Fitting a two-helix minibinder to a DUF177 protein

The starting design was a 66-residue minibinder, two helices joined by a short loop, lying against a DUF177 domain-containing protein from Bacteroidota.

Target: MNKKENSYIIPITGLSVGYREYQYVIDDSFFEMFDYSEVRKGLVSVNLGILKQESSFILSLEINGKVVLACDRCGDNYEQDIQNTAEVFLKYGDIFEENNDDVIVITKDECEFDVSSLIYEYIILALPIHRVHQDKNDCNPEVIKYLEENEVKETTEIDPRWKCLENYNKEKDN

Starting binder: QEEEEHHSAEAEKARLRERIEEMQREIERLKILKRESGKPSTAKVLKRIIVKLQKKLHEAEKELQQ

Structure prediction before any mutation:
Amino acid sequence: MNKKENSYIIPITGLSVGYREYQYVIDDSFFEMFDYSEVRKGLVSVNLGILKQESSFILSLEINGKVVLACDRCGDNYEQDIQNTAEVFLKYGDIFEENNDDVIVITKDECEFDVSSLIYEYIILALPIHRVHQDKNDCNPEVIKYLEENEVKETTEIDPRWKCLENYNKEKDN
Amino acid sequence: QEEEEHHSAEAEKARLRERIEEMQREIERLKILKRESGKPSTAKVLKRIIVKLQKKLHEAEKELQQ
């Protein structure tokens, strides 16, 4: 296997007008590229279609696979199936800009585009908001027993990881 | 078992409130990670994720108000 392309960087200026596809297999090492990601383990297939037009690109993502998450109910890890699709529009402009409209403005000086951030973004967005074992019986029985024994009193609303807010200093720089 | 709340509206609202709280905490966690990231590319992707989750949170909050 040629090692030349485990890179997520695409030489977009060198593409001719038309459509092409790229496939990626996302594993644990991918998530290590992002600081302290919520997702650290997974096996996710990504199909990326790029349609290059005269002055723009349409990127199409299809994401399917499994990731490991911490269960919000019991705290143990579980496998979560994920699926997502997305379209992102790249166009040229004077200043690099990422709008929340899935339109990214790139400058003519940028001859390459790194898709790893988009892949990561849409993997994270595919996670369920309520992250629990699909079946409550798969949860840690000791934790379930503890919760049931304490259900009457003040909720055992466990402080989740709000400690992540401890470094909520003024932004360094937007 | 007929008293089994039957997936009552109150149970659904309680679950929605839990989801809203979970989303709020996740958003705040991501904001902290964005500020502390030493990699500009990570900070940029976290900003995009935060914005999209904030939209989902607003939709969930609207649903609760029904």
């Amino acid at each position: 296997m040629n090692k030349k392309e485990n890179s997520y960087i695409i030489p977009i200026t060198g593409l001719s007008v038309g459509y092409r596809e790229y496939q990626y297999v996302i594993d644990d090492s991918f998530f290590e590229m992002f600081d302290y990601s919520e997702v650290r383990k997974g096996l996710v297939s990504v199909n990326l279609g790029i349609l290059k037009q005269e002055s723009s690109f349409i990127l199409s993502l299809e994401i399917n696979g499994k990731v490991v998450l911490a269960c919000d109910r019991c705290g143990d890890n579980y496998e979560q199936d994920i699926q997502n699709t997305a379209e992102v529009f790249l166009k040229y402009g004077d200043i690099f800009e990422e709008n929340n409209d899935d339109v990214i403005v790139i400058t003519k000086d940028e001859c390459e585009f790194d898709v790893s951030s988009l892949i990561y973004e849409y993997i994270i967005l595919a996670l369920p908001i309520h992250r629990v074992h699909q079946d409550k019986n798969d949860c840690n029985p000791e934790v379930i027993k503890y919760l049931e024994e304490n259900e009457v009193k003040e909720t055992t609303e466990i402080d989740p990881r709000w400690k992540c807010l401890e470094n909520y200093n003024k932004e360094k720089d937007n | 078992q007929e008293e089994e709340e039957h997936h009552s509206a109150e149970a659904e609202k309680a679950r929605l409130r839990e989801r809203i709280e979970e989303m709020q905490r996740e958003i705040e966690r991501l904001k902290i990670l964005k500020r502390e990231s030493g990699k500009p590319s990570t900070a940029k992707v976290l900003k995009r994720i935060i914005v999209k989750l904030q939209k989902k949170l607003h939709e969930a909050e609207k649903e609760l108000q029904q």

The binder's second helix set Val45 and Ile49 against a target helix, while its Arg48 and Lys52 formed salt bridges with target Glu121. The first helix put Glu22 and Glu26 close to like charges, target Asp72 and Glu38. All structures and all effects on binding were computed, not measured. Each mutant was built from, and compared with, the best design so far, called the reference.

The first mutant, Glu28Arg with Arg48Gln and Ile49Arg, appeared to compromise predicted binding severely. No reliable bound structure emerged. Plausible causes were removing the charge that paired with target Glu121 and putting a new one beside target Tyr120 and Ile124. The starting design remained the reference.

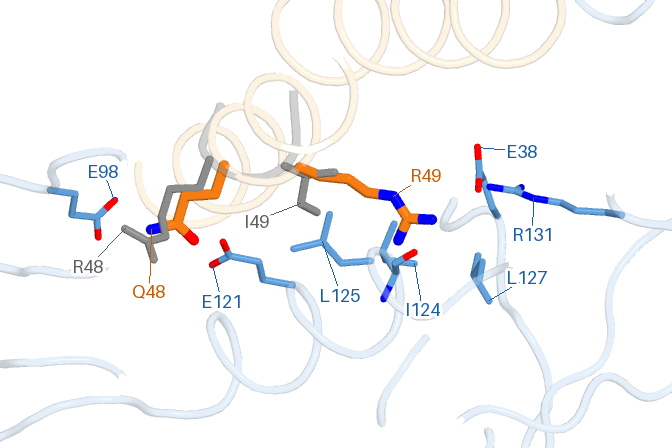
Arg48Gln and Ile49Arg overlaid on the earlier pose near target Glu121 and Ile124, with old side chains gray, new ones orange and target residues blue. Only one of the repeated predictions is pictured each time, with dashes for its possible hydrogen bonds; a bond that most other predictions lack is treated as absent in the text.

Modelling placed Glu21Gln, Glu28Lys and Ile32Lys below the reference. None of these positions held a lasting target contact before or after. Binder Leu53 lost its packing against target Leu125, for no evident reason.

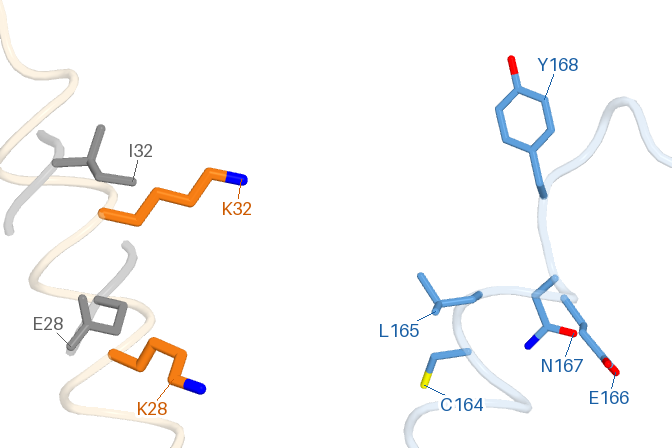
Ile32Lys and Glu28Lys, with target residues Cys164 to Tyr168.

Following Val45Ile, the complex was predicted to be far less stable. Valine had nestled among target Phe34, Ser117, Tyr120 and Glu121, whereas isoleucine left the binder without a convincing placement. The site probably had no room for even one more carbon.

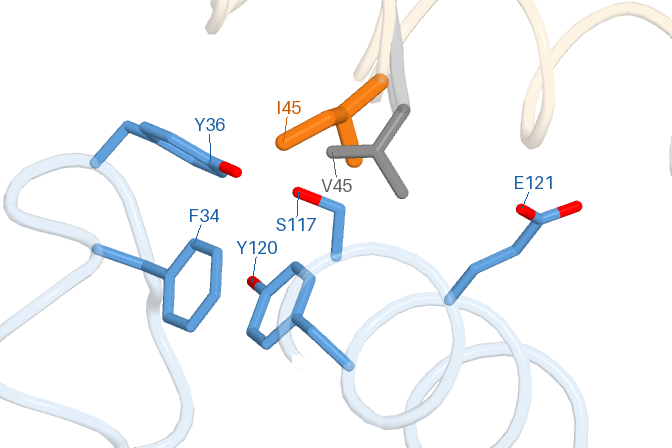
Val45Ile among target Phe34, Ser117, Tyr120 and Glu121.

With Arg35Tyr, Ile49Lys and Lys52Arg, the binder was expected to bind much less readily. Its position became uncertain. A charge at hydrophobic position 49 may have been responsible, as may replacing Lys52, which had bonded to target Asp102, Glu121 and Tyr122.

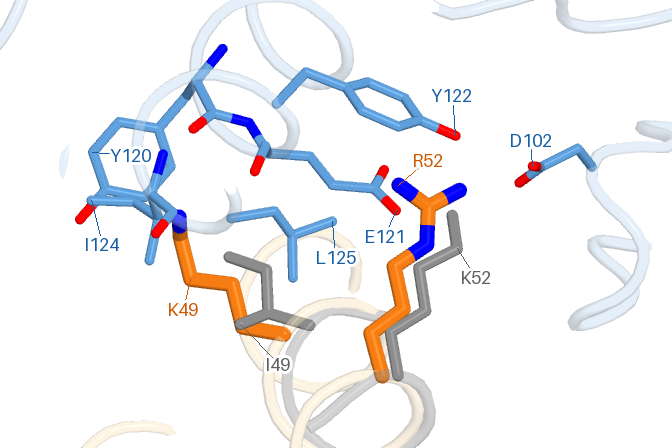
Lys52Arg and Ile49Lys overlaid on the earlier pose near target Asp102, Glu121 and Ile124.

Introducing Arg35Glu, Lys39Asn and Lys55Thr lowered predicted binding. In the binder's loop, Asn39 made hydrogen bonds to target Met33 and Asp35 but gave up lysine's salt bridge and packing with the latter. That may have contributed, along with binder Leu53 slipping off target Leu125.

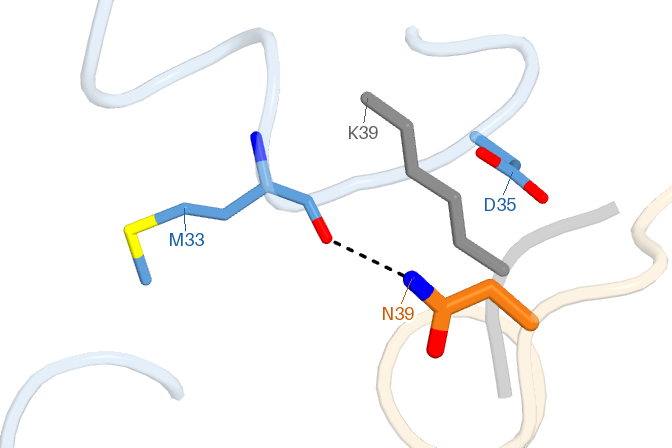
Lys39Asn beside target Met33 and Asp35, with the old binder overlaid on the new pose.

Glu21Tyr appeared to boost binding in the model, and this mutant became the reference. Neither side chain engaged the target consistently, so the contacts did not explain the gain.

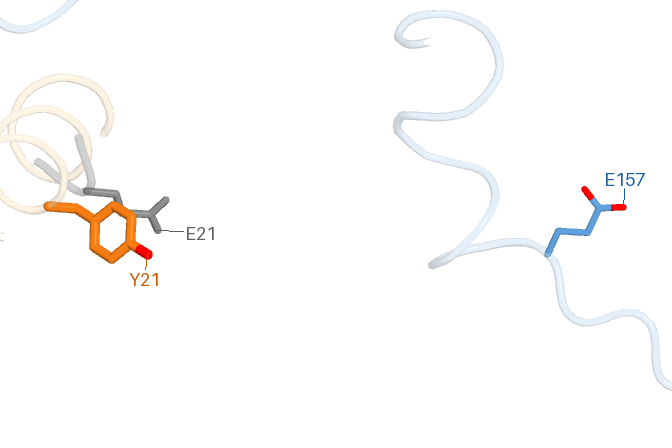
Glu21Tyr, with target Glu157.

The calculations put Glu26Tyr above the reference, and it was carried forward. The glutamate had paired with target Arg131 while sitting near the negative Glu38. Tyrosine hydrogen-bonded to both and packed against them and target Ile129. Relief from repulsion and a broader contact surface probably outweighed some packing lost at binder Arg48 and Lys52.

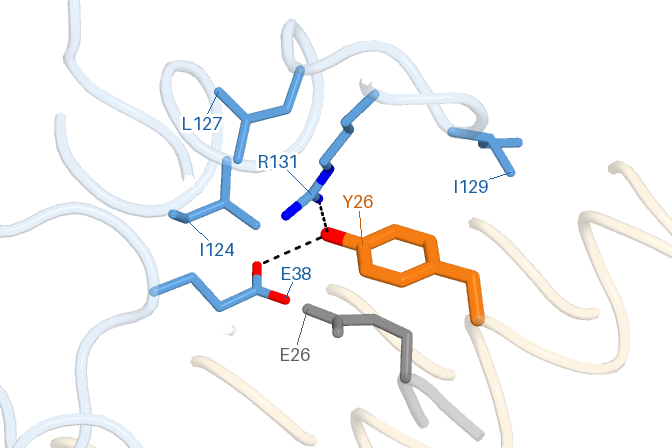
Glu26Tyr among target Glu38, Ile129 and Arg131.

After Leu30Met, Thr42Arg and Ile49Met, the modelled complex was less stable. Both methionines found packing, but Arg42 only grazed the target loop where threonine had held Phe34 and Asp35. The binder shifted and its Tyr26 lost hydrogen bonds, which a new salt bridge from its Arg19 to target Asp72 apparently could not offset.

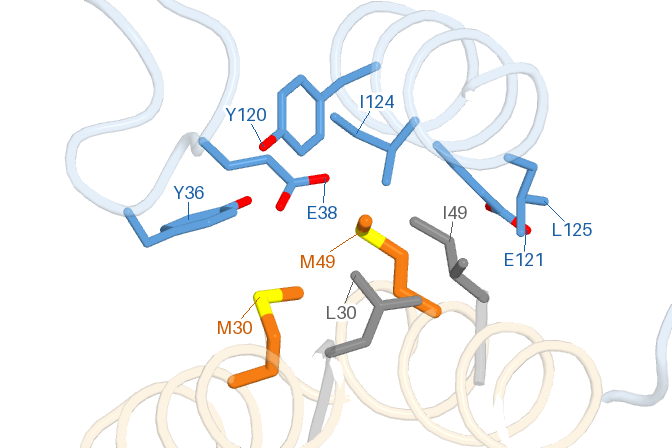
Ile49Met and Leu30Met near target Tyr36, Tyr120 and Ile124.

Carrying Arg25His, Arg29Ile and Lys55Tyr, the binder was predicted to bind about as before, and the reference stayed. Salt bridges to target Glu38 and Asp101 disappeared while binder Lys52 regained packing with target Leu125, suggesting that those bridges were dispensable.

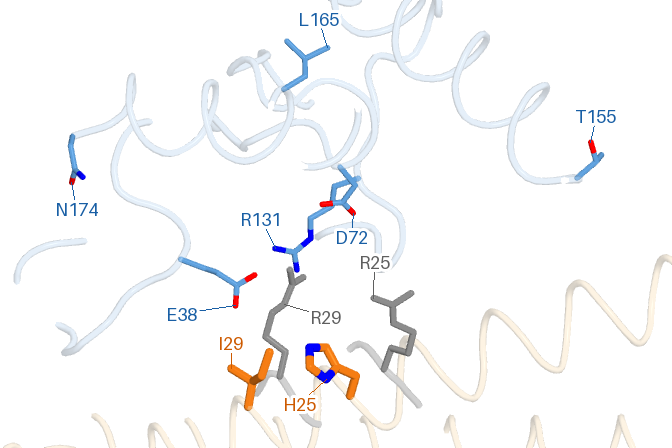
Arg29Ile and Arg25His, with target Glu38, Asp72 and Arg131.

Introducing Glu18Arg, Arg19Asp and Leu53Tyr raised predicted binding, and all three were kept. Previously idle, positions 18 and 19 now rested against target His130 and Ile129. Tyr53 preserved leucine's contact with target Leu125 and added a hydrogen bond to target Arg131, a dual role suited to a ring with a polar tip. The pose moved, costing binder Tyr26 its hydrogen bonds.

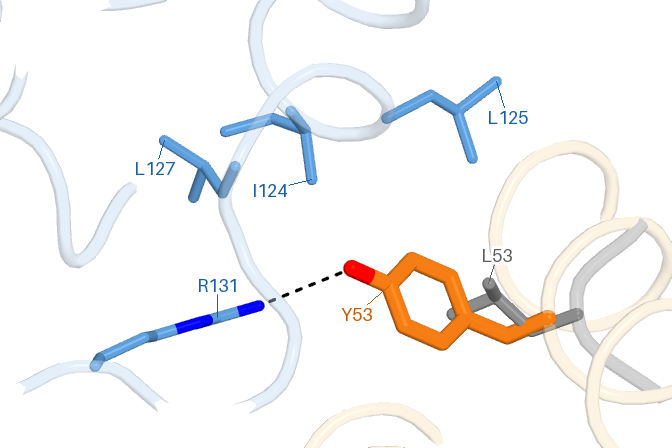
Leu53Tyr near target Ile124, Leu125 and Arg131.

In the model, Arg18Tyr, Met23Ile and Ile49Val appeared to weaken binding. Positions 18 and 23 kept their partners, but the shorter Val49 no longer reached target Tyr120, perhaps leaving that patch underfilled. The binder also shifted and exchanged several other contacts.

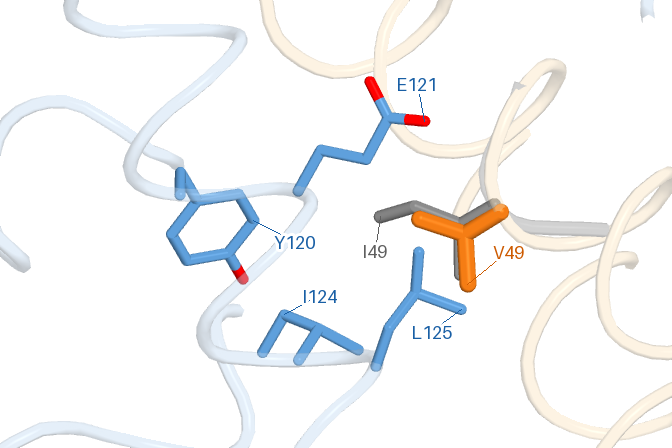
Ile49Val beside target Tyr120, Glu121 and Ile124.

Computation placed Lys44Leu, Ile49Leu and Lys56Gln far below the reference. The lysines had only brushed the target. Leu49 traded target Tyr120 for Leu125, while binder Tyr53 lost Leu125 and binder Glu22 lost target His130. Side-chain shape at position 49 may therefore have mattered as well as hydrophobicity.

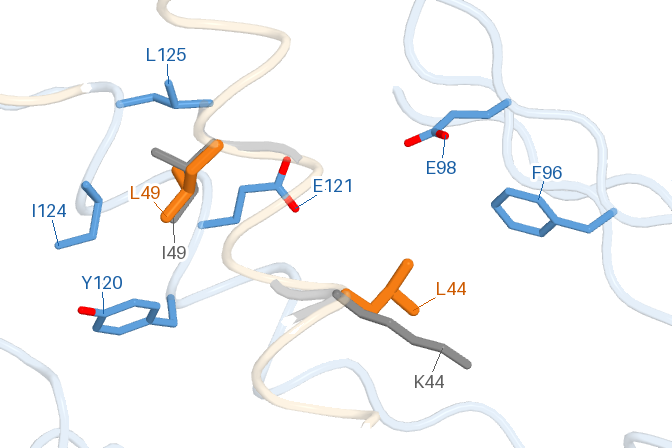
Ile49Leu and Lys44Leu, with target Phe96, Tyr120 and Leu125.

Following Arg29Ser, Pro40Lys and Thr42Asp, the predicted complex was about equally stable, so the reference was unchanged. Asp42 still lay against target Tyr36, despite the like charge of target Asp35 nearby. Position 29 again lost its salt bridge with little apparent cost.

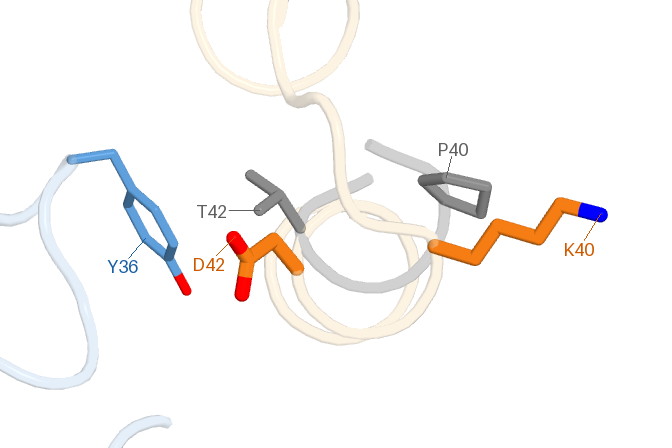
Thr42Asp and Pro40Lys, with target Tyr36.

With Asp19Arg, a return to the starting residue, the binder was expected to bind less readily. Position 19 let go of target Ile129, and binder Arg18 left target His130, although binder Tyr26 gained contacts. Aspartate seemed to help seat this stretch of helix.

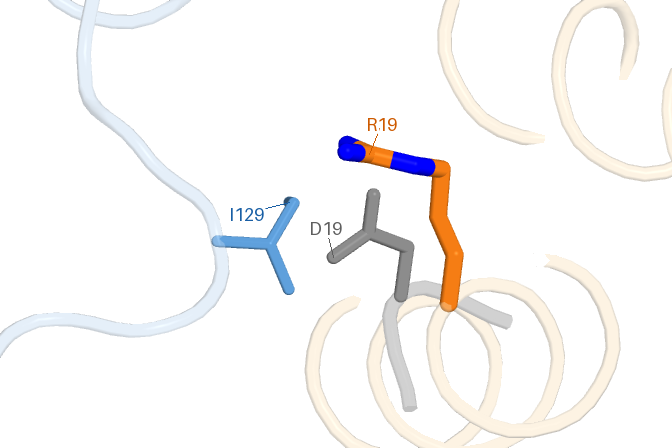
Asp19Arg, with target Ile129.

Introducing Ile49Arg alone sharply lowered predicted binding. No dependable pose remained. Although target Glu121 offered an opposite charge, a long, charged side chain probably could not replace isoleucine's close fit against target Tyr120 and Ile124.

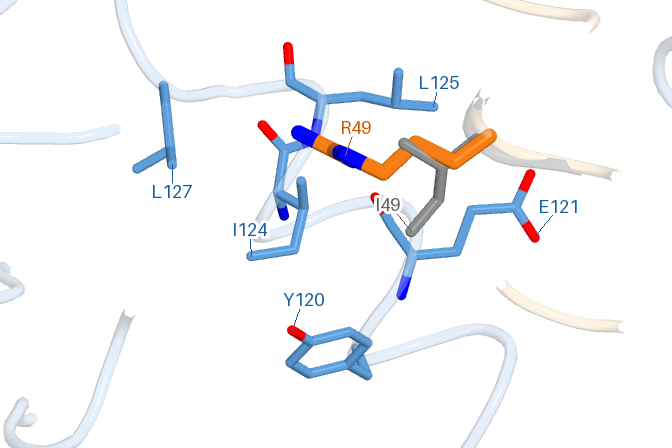
Ile49Arg overlaid on the earlier pose beside target Tyr120, Glu121 and Ile124.

Arg18Thr, Arg48Glu and Gln65Asn appeared to compromise modelled binding badly. Thr18 still touched target His130, and position 65 remained free. The likeliest cause was Glu48, which exchanged a salt bridge for like-charge neighbours, target Glu98, Asp101 and Glu121, in a shifted pose.

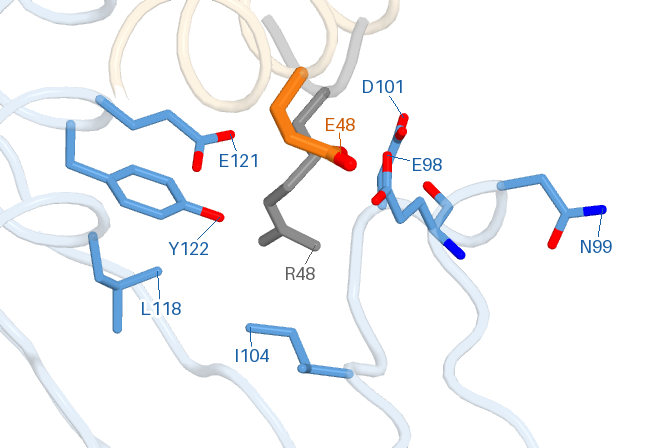
Arg48Glu among target Glu98, Asp101, Ile104 and Glu121.

Modelling placed Glu22Tyr, Met23Leu and Arg29His above the reference, and this mutant replaced it. Tyr22 packed against target Asp72 and His130, giving up hydrogen bonds but removing a likely repulsion. Leu23 kept target Ile129, and His29 hydrogen-bonded to target Glu38. As the binder resettled, its Tyr26 bonded to target Arg131 and the Ile129 backbone. No single substitution could be credited.

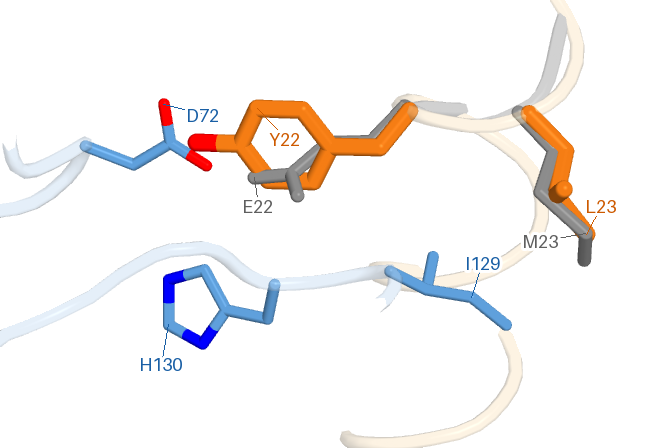
Glu22Tyr and Met23Leu near target Asp72, Ile129 and His130, with the old binder overlaid on the new pose.

That mutant was the best overall, with a confidently modelled interface and far better predicted binding than the start. It carried Glu18Arg, Arg19Asp, Glu21Tyr, Glu22Tyr, Met23Leu, Glu26Tyr, Arg29His and Leu53Tyr.

Final binder: QEEEEHHSAEAEKARLRRDIYYLQRYIEHLKILKRESGKPSTAKVLKRIIVKYQKKLHEAEKELQQ

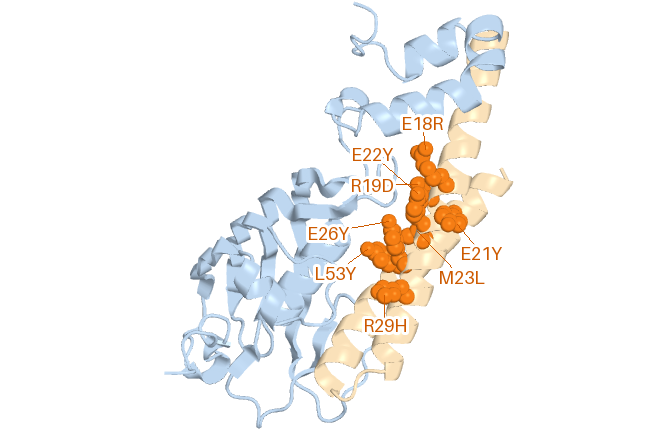
The final complex, with the target pale blue, the binder pale orange and side chains that differ from the start as orange spheres.

Against this target, the predictions favored a closely fitted hydrophobic centre, binder Val45 and Ile49, flanked by positive Arg48 and Lys52 facing target Glu121. Around target Ile129, His130 and Arg131, they favored tyrosines able to pack or hydrogen-bond, most clearly at binder position 26 and, alongside other substitutions, at 22 and 53. Binder Asp19 was preferred to arginine, and Tyr21 helped for reasons unknown.

The predictions argued against extra bulk at binder position 45, a positive charge at 49, and acidic side chains facing the target's acids at 26 and probably at 22 and 48. Even methionine, valine and leucine at 49 appeared only in mutants with weaker predicted binding, though none was tested alone, so isoleucine remained the safest choice.